# Substitutions in a nanobody designed against an acylphosphatase

The target is an acylphosphatase from the Parcubacteria group.

Target sequence: MRKKCHFYGQVQGIGFRYVANTVAEEYGLYGWVKNNKDGSVTLVIEGLNDSVQFMIDYLKKFFHENIDKVEEKDEPEERLCSFEIKYETK

Starting nanobody, numbered sequentially along the chain: QVQLVESGGGLVQAGDSLRLSCAASGRTLSGSLIGWFRQALGKEREFVAVIDFSDGSTYYTDSVKGRFTISRDNAKNTVYLQMNSLKPEDTAVYYCARLPAKLAQYFGRAPNYMYWGQGTQVTVSS

Predicted complex (target, then binder):
Amino acid sequence: MRKKCHFYGQVQGIGFRYVANTVAEEYGLYGWVKNNKDGSVTLVIEGLNDSVQFMIDYLKKFFHENIDKVEEKDEPEERLCSFEIKYETK
Amino acid sequence: QVQLVESGGGLVQAGDSLRLSCAASGRTLSGSLIGWFRQALGKEREFVAVIDFSDGSTYYTDSVKGRFTISRDNAKNTVYLQMNSLKPEDTAVYYCARLPAKLAQYFGRAPNYMYWGQGTQVTVSS
Repeated sequence: MRKKCHFYGQVQGIGFRYVANTVAEEYGLYGWVKNNKDGSVTLVIEGLNDSVQFMIDYLKKFFHENIDKVEEKDEPEERLCSFEIKYETK
Repeated sequence: QVQLVESGGGLVQAGDSLRLSCAASGRTLSGSLIGWFRQALGKEREFVAVIDFSDGSTYYTDSVKGRFTISRDNAKNTVYLQMNSLKPEDTAVYYCARLPAKLAQYFGRAPNYMYWGQGTQVTVSS
């Protein structure tokens, strides 16, 4: 399974990408996480169906107070082999 | 993957002691914090105590300080909660849970834990 998620709210500068990376390591998930210019966060995760769903639900609970909305889309798998934090350059 | 199994719950009278166990299987608890939480009927899970499995450091919620002791046995991959001087207010389902050590600063909130046991009932009658 591969999902692309957009997290909206006060979601930058709160450790979102660090926690996401830690959970991906714990569950053997691949993908990436990035801060967007509009203040939102994009997360792409790929792996076993139950693990992907757990990570999404976990992040929603962990950062509940900061998240206003989450948009989720299914995507075709790319057979990624790592999880990385992507940095935006100005 | 890790599985956590609580045991040692039961019905006791006020002033009695109980010892809860949290046994882990599937992987070692090195690099983990293991926390005890409890949930009284109609309430949310609340933090009770936590131990860093690597160095044995501990933290307790105020209402259990001096009565409860959390400890570990590395060889058995097990965490214990010794509960002394039990009160009716301690009645709850007790859960153990795992938090990766990288997330240690977040030990006080139940939603931050990744792996949970099934729970063991502790009932303290007056």

The structures and binding effects described here are a model's best guesses, computed rather than measured.

## G31N/P111I/N112H

In the nanobody's CDR1 loop, G31 has no consistent contact with the target. In CDR3, P111 rests against target K61, while N112 hydrogen bonds through the backbone to target Y58 and leans on F62.

The predicted change in binding is an increase, so this variant becomes the parent sequence. N31 stays out of contact, I111 and H112 keep their predecessors' partners, and nanobody M114 now also reaches target F54. Isoleucine may cover the hydrocarbon stem of K61 better, and histidine's ring may suit F62, but no single substitution can take the credit.

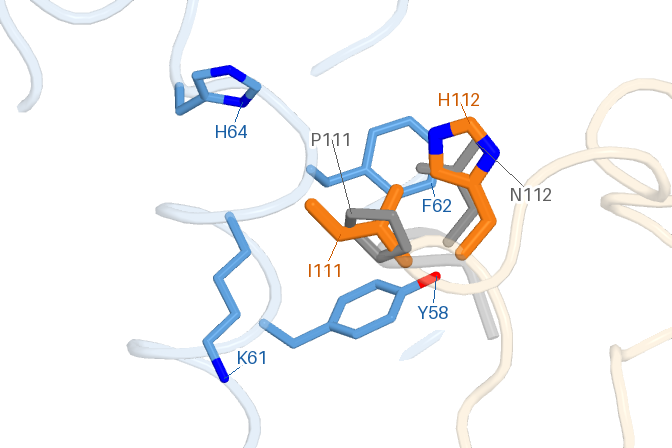
N112H and P111I near target Y58, K61, F62 and H64, with old side chains in gray, new ones in orange and target residues in blue. Dashes in these pictures mark polar contacts in a single prediction; some don't hold up in repeat predictions, and the text doesn't count them.

## R98K/Y115T

Both positions are in CDR3, where R98 forms a salt bridge with target E26 and Y115 lies against target Y27.

Together, these substitutions are a predicted improvement, and both enter the parent sequence. K98 keeps the positive charge and the salt bridge, while the smaller T115 only grazes Y27. The contacts don't explain the gain, though they suggest that an aromatic ring at 115 is dispensable.

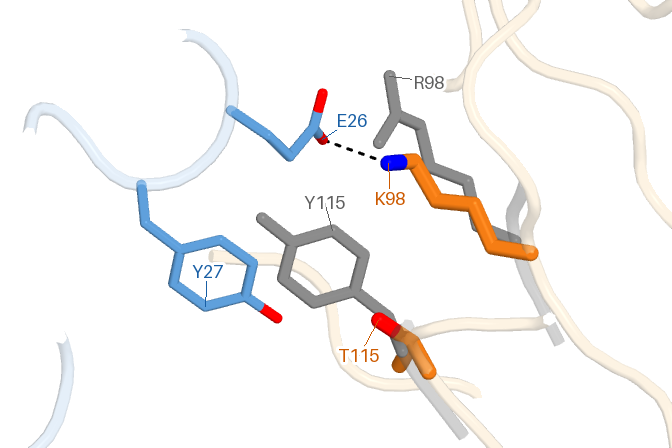
Y115T and R98K beside target E26 and Y27.

## P100I/L103H

Nanobody P100 sits against target T22 and E26, on the face of a helix. L103, a little further along CDR3, touches Y18 and T22 of the same helix.

Once P100I/L103H is made, the modelled interaction is badly undermined. The nanobody can no longer be placed with confidence. Losing proline may loosen the loop, and histidine is more polar than the leucine it replaces, so either could be responsible.

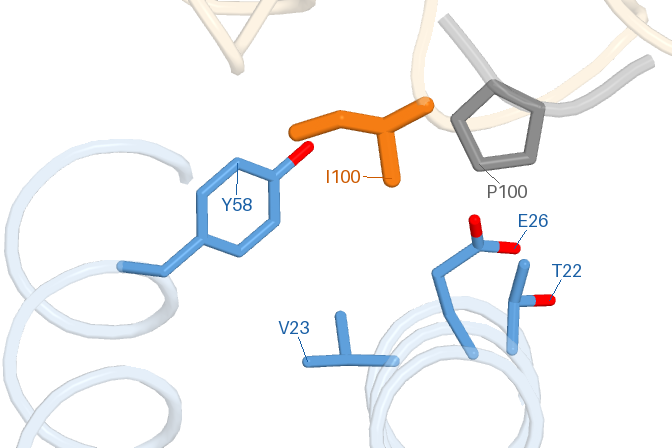
P100I overlaid on the parent's pose, with target T22, V23, E26 and Y58.

## K98R/L103N/R109H

In the parent's CDR3, K98 pairs with target E26, L103 covers target Y18 and T22, and R109 has no stable partner.

When these substitutions are applied, binding is expected to weaken sharply. No reliable binding arrangement emerges. Arginine at 98 already reached E26 in the starting design, so suspicion falls more on the other changes, particularly L103N, which puts a polar amide where a hydrophobic side chain met the target.

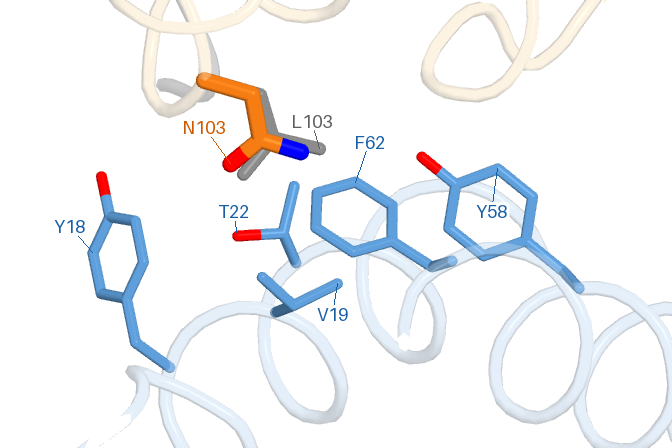
L103N among target Y18, V19, T22, Y58 and F62.

## K102L/H112I

Nanobody K102 makes a backbone hydrogen bond to target Y18 and a salt bridge with E25. H112 has its own backbone hydrogen bond to target Y58 and rests on F62.

As a result of K102L/H112I, predicted affinity falls steeply. The model is unsure where the nanobody sits. Leucine cannot form the salt bridge, and isoleucine replaces a flat ring with a branched side chain, so separate parts of the interface may suffer at once.

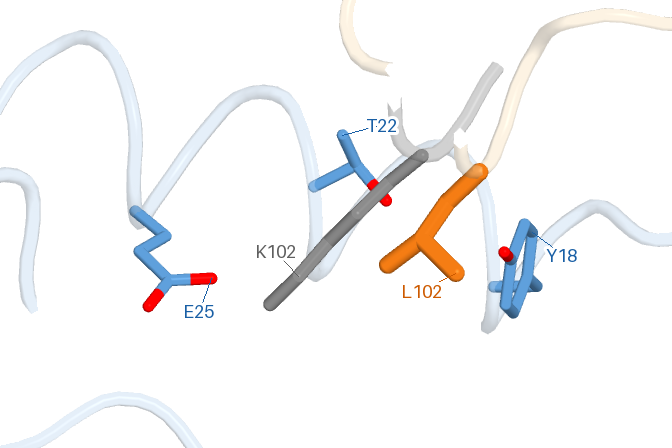
K102L next to target Y18, T22 and E25.

## K102M/Y113E/M114I

Alongside K102, with its links to target Y18 and E25, this variant changes two neighbors in CDR3. Y113 only brushes target Y58, whereas M114 nestles among V23, E26, F54 and Y58.

The computed change in binding is a large decrease. The complex is too uncertain to read contacts from. Methionine has roughly lysine's length without its charge, and isoleucine may lack the reach to bridge two target helices as M114 does. E113 also adds negative charge to a loop that binds acidic residues.

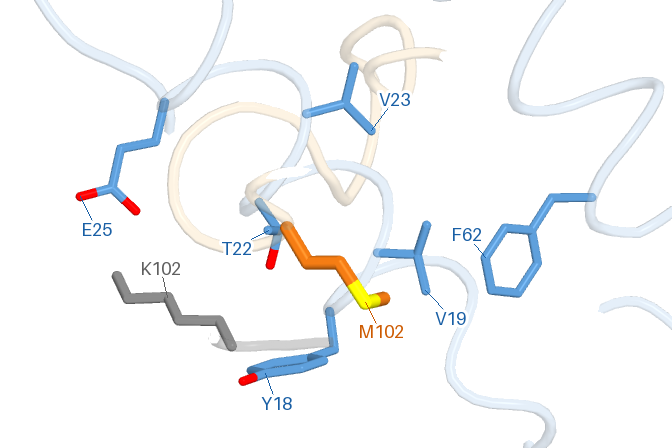
K102M overlaid on the parent's pose, with target Y18, V19, T22, V23, E25 and F62.

## K102N/I111Y

Here the nanobody changes at K102, the partner of target Y18 and E25, and at I111, which lies along target K61.

The pair amounts to a predicted setback. N102 keeps the backbone hydrogen bond and adds hydrogen bonds and close contact with Y18 and T22, but the E25 salt bridge is gone. Y111 meets H64 instead of K61. The new contacts apparently fail to repay what is lost, though the cost cannot be split between the positions.

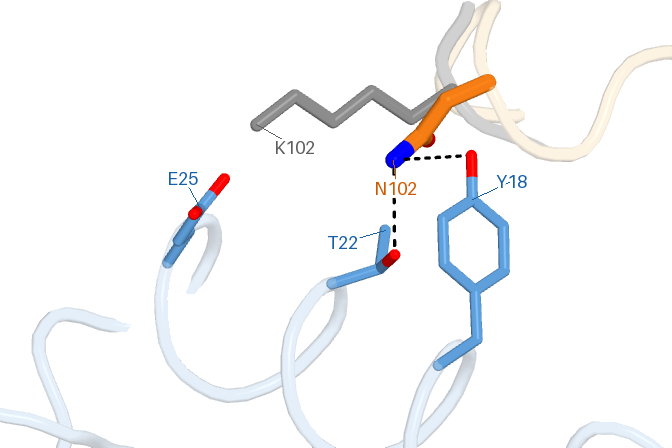
K102N with target Y18, T22 and E25.

## K102G/I111D/H112V

In the parent, K102 engages target Y18 and E25, I111 touches K61, and H112 contacts Y58 and F62.

With these substitutions in place, the predicted interaction is severely undermined. G102 retains only the backbone bond to Y18. D111 touches K61 without forming a salt bridge, and V112 keeps histidine's partners. Elsewhere in the nanobody, L103 loses target Y18 and M114 gains Y27. The backbone bonds survive, so the damage probably comes from the missing charge at 102, poorer side-chain fit, or both.

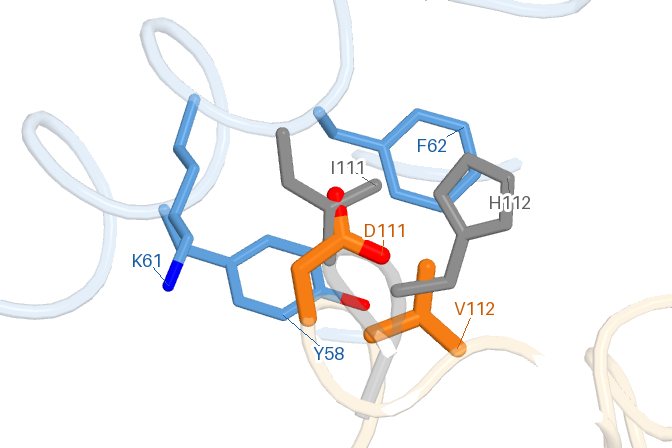
H112V and I111D against target Y58, K61 and F62.

## H112Y

This variant changes only nanobody H112, which hydrogen bonds through the backbone to target Y58 and sits against F62.

When H112Y is applied, the model suggests that contact with the target should weaken. Y112 keeps both interactions, but nanobody L103 again loses target Y18 while M114 picks up Y27. Valine at 112 came with the same shift, so histidine's particular shape may help seat the whole loop.

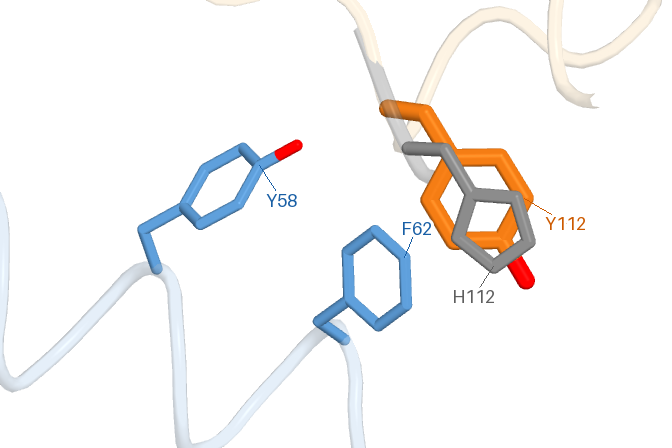
H112Y beside target Y58 and F62.

## K102R/Y113N/T115K

Nanobody K102 holds target Y18 and E25, while Y113 and T115 make only glancing contact with target Y58 and Y27, respectively.

As a result of these changes, computed affinity drops a long way. No dependable pose is found, even though arginine preserves the charge at 102. Its broader tip may fit poorly, or the substitutions at 113 and 115 may disturb the loop despite how little those positions touch the target.

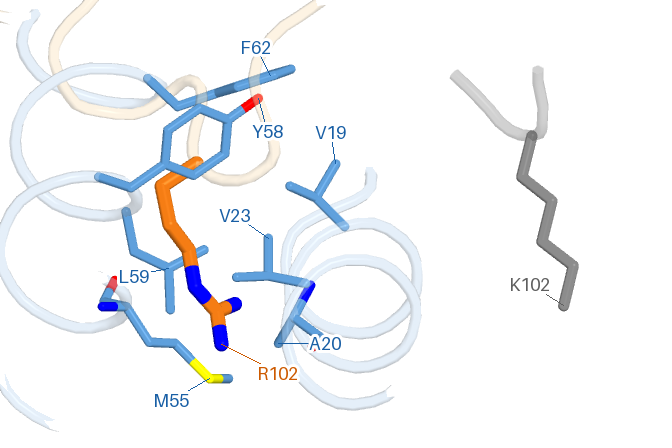
K102R overlaid on the parent's pose, with target V19, A20, V23, M55, Y58, L59 and F62.

## R27H/I111V/Y113T

R27, in CDR1, forms a salt bridge with target E26. In CDR3, I111 rests on target K61 and Y113 skims Y58.

The expected change in binding is a steep decrease. The model cannot settle on a placement. Histidine is shorter than arginine and mostly neutral, making it a poor partner for E26. Y113 has also been replaced in every case with a large predicted loss, which could reflect a role in supporting the loop, although it is never changed alone.

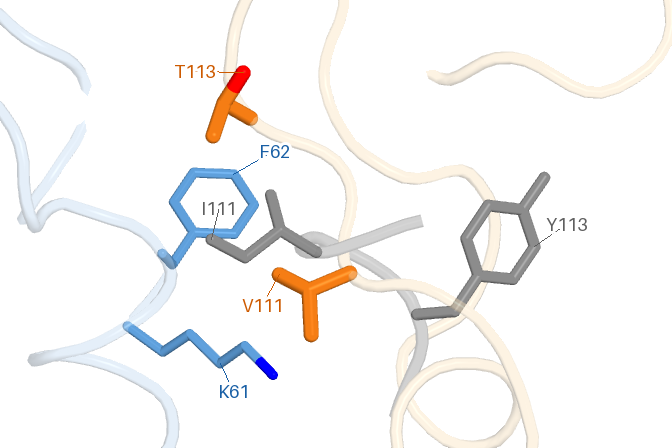
I111V and Y113T near target K61 and F62.

## K98R

Nanobody K98 forms a salt bridge with target E26, and this substitution restores the starting arginine.

On its own, K98R is a predicted improvement, and it joins the parent sequence. R98 makes the same salt bridge, perhaps with better geometry, since its guanidinium group can engage both carboxylate oxygens. This also implies that the earlier gain from R98K/Y115T came from Y115T, the only change now separating this variant from the G31N/P111I/N112H design.

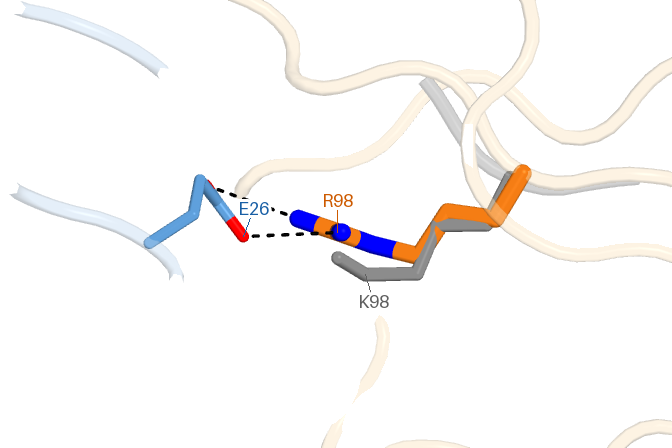
K98R next to target E26.

## K102Y

In the updated parent, nanobody K102 has its backbone hydrogen bond to target Y18 and its salt bridge with E25, and also lies across T22.

Once K102Y is made, the modelled interaction is greatly undermined. The nanobody's position becomes uncertain, and this time a single substitution is responsible. Lysine probably suits the site because its slender chain can cross T22 and deliver a charge to E25, which a bulky, neutral ring cannot do.

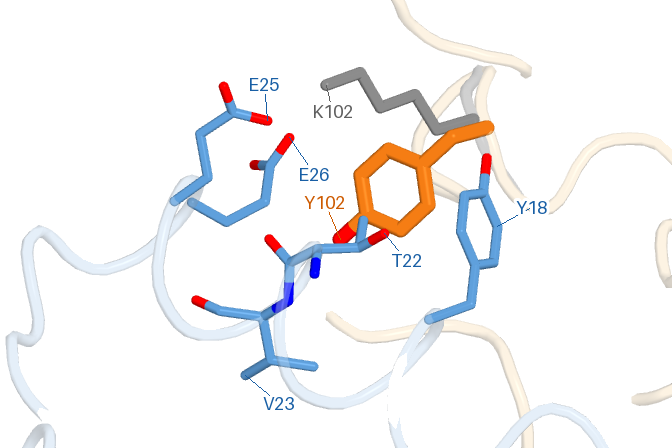
K102Y overlaid on the parent's pose, with target Y18, T22, V23, E25 and E26.

## R98F/Y106D

Within CDR3, R98 pairs with target E26 and Y106 leans against target F62.

When R98F/Y106D is applied, predicted binding weakens. F98 still touches E26 but cannot complement its charge, and D106 has no lasting target contact. Nanobody K102 trades its backbone bond to target Y18 for simple packing, and L103 reaches Y58. Giving up a salt bridge and an aromatic contact together plausibly explains the decline.

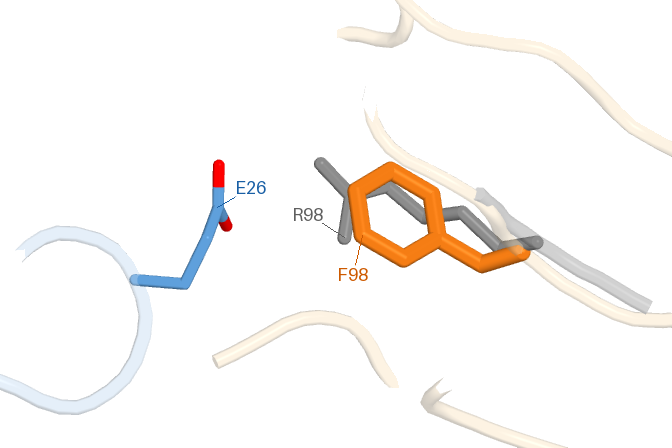
R98F beside target E26.

## P100S/H112V

Nanobody P100 fits against target T22 and E26, while H112 meets Y58 and F62 on another helix.

As a result of P100S/H112V, affinity is predicted to fall sharply. The model offers no trustworthy complex. Serine lacks proline's rigidity and nonpolar surface, and valine lacks histidine's ring, so both changes may contribute.

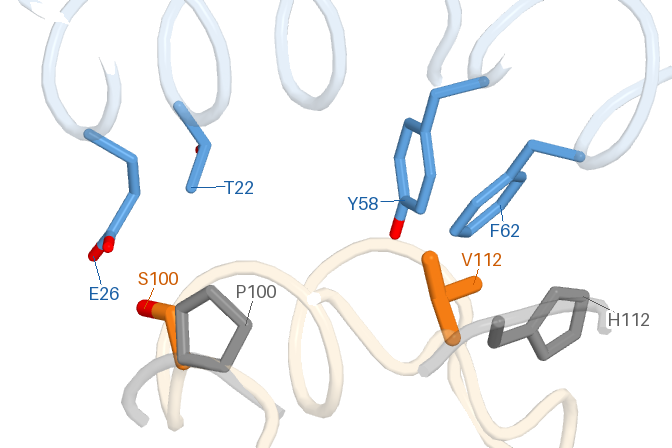
H112V and P100S overlaid on the parent's pose, with target T22, E26, Y58 and F62.

## P100K

This time nanobody P100, the residue against target T22 and E26, changes alone.

The modelled change in binding is a large decrease. A positive charge near E26 might look attractive, yet no convincing pose remains. As with isoleucine and serine here, the likely problem is the loss of a compact ring that both fits the helix surface and restrains the CDR3 backbone.

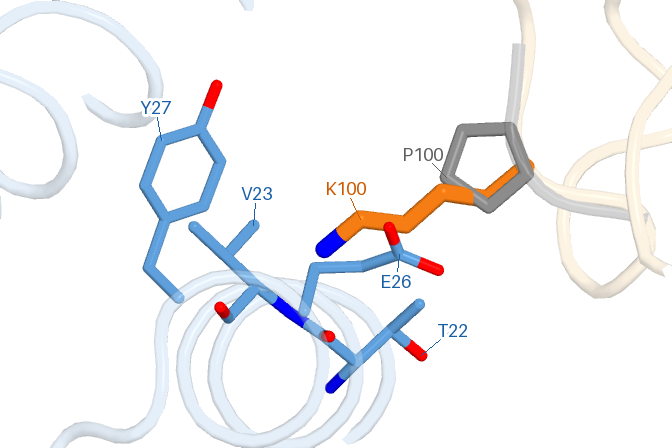
P100K overlaid on the parent's pose, with target T22, V23, E26 and Y27.

## P100I/R109L/I111L

P100 touches target T22 and E26, and I111 touches K61. In the current parent, nanobody R109 also forms a salt bridge with target E65.

The combination is a major predicted setback. I100 and L111 keep the same partners, but L109 has no consistent contact, and nanobody M114 loses target V23 and E26. The larger residue at 100 may displace M114 from that helix, with the missing E65 salt bridge perhaps adding to the cost.

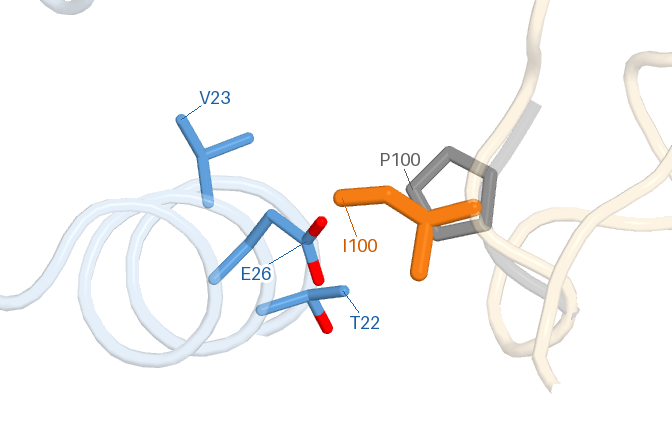
P100I against target T22, V23 and E26.

## Y106M/H112Y

Nanobody Y106 and H112 both rest on target F62, and H112 also has its backbone hydrogen bond to Y58.

Once these substitutions are made, the computed interaction is heavily undermined. M106 and Y112 still touch F62, and Y112 adds packing with Y58. Nanobody K102 gains packing with target Y18, and M114 gains both packing and a backbone hydrogen bond with Y27, but L103 loses Y18. That loss echoes H112Y alone, suggesting a less favorably seated loop that extra contacts do not rescue.

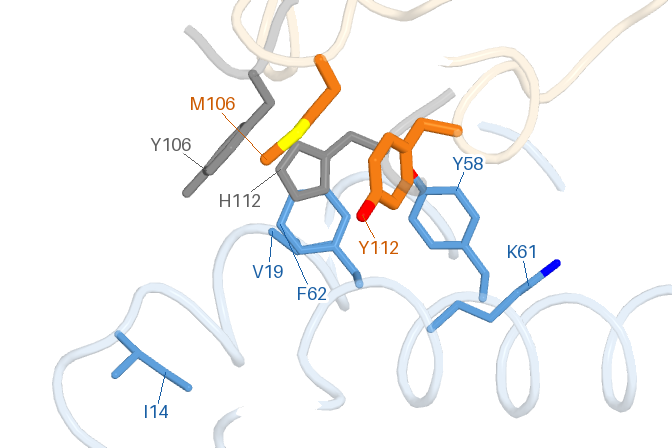
H112Y and Y106M among target I14, V19, Y58, K61 and F62.

## The resulting design

The best design carries G31N/P111I/N112H/Y115T, with position 98 back to arginine. It is predicted to bind far better than the starting nanobody, with a confidently modelled interface.

Final sequence: QVQLVESGGGLVQAGDSLRLSCAASGRTLSNSLIGWFRQALGKEREFVAVIDFSDGSTYYTDSVKGRFTISRDNAKNTVYLQMNSLKPEDTAVYYCARLPAKLAQYFGRAIHYMTWGQGTQVTVSS

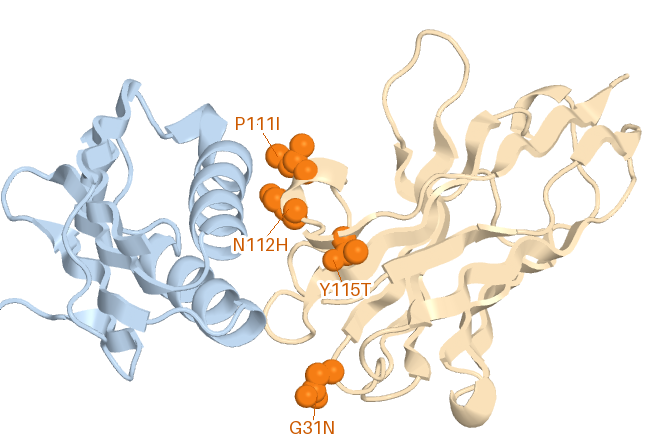
The final complex, with the target in pale blue, the nanobody in pale orange and side chains that differ from the start as orange spheres.

## What this target wants from a binder

The predictions favor a CDR3 that lies across the target's helices, combining positive charges with close-fitting nonpolar contacts. Nanobody R27 and R98 pair with target E26, K102 with E25, and R109 with E65. Single substitutions support arginine over lysine at 98 and lysine over tyrosine at 102, where every variant with a replacement fares worse. The evidence for R27 and R109 comes only from combined changes.

For packing, the predictions favor proline at 100 against target T22 and E26, and histidine at 112 against Y58 and F62. With less direct support, they favor leucine at 103 on Y18, V19 and T22, tyrosine at 106 on F62, isoleucine at 111 on K61, and a long, flexible methionine at 114 among V23, E26, F54 and Y58. At 115, a small threonine is preferred to tyrosine.

They argue against removing the positive charges, replacing P100, making position 103 polar or enlarging H112 to tyrosine, and they suggest caution with Y113 despite its faint contact. Added contacts alone are a poor guide here, since several variants gain them while losing predicted affinity.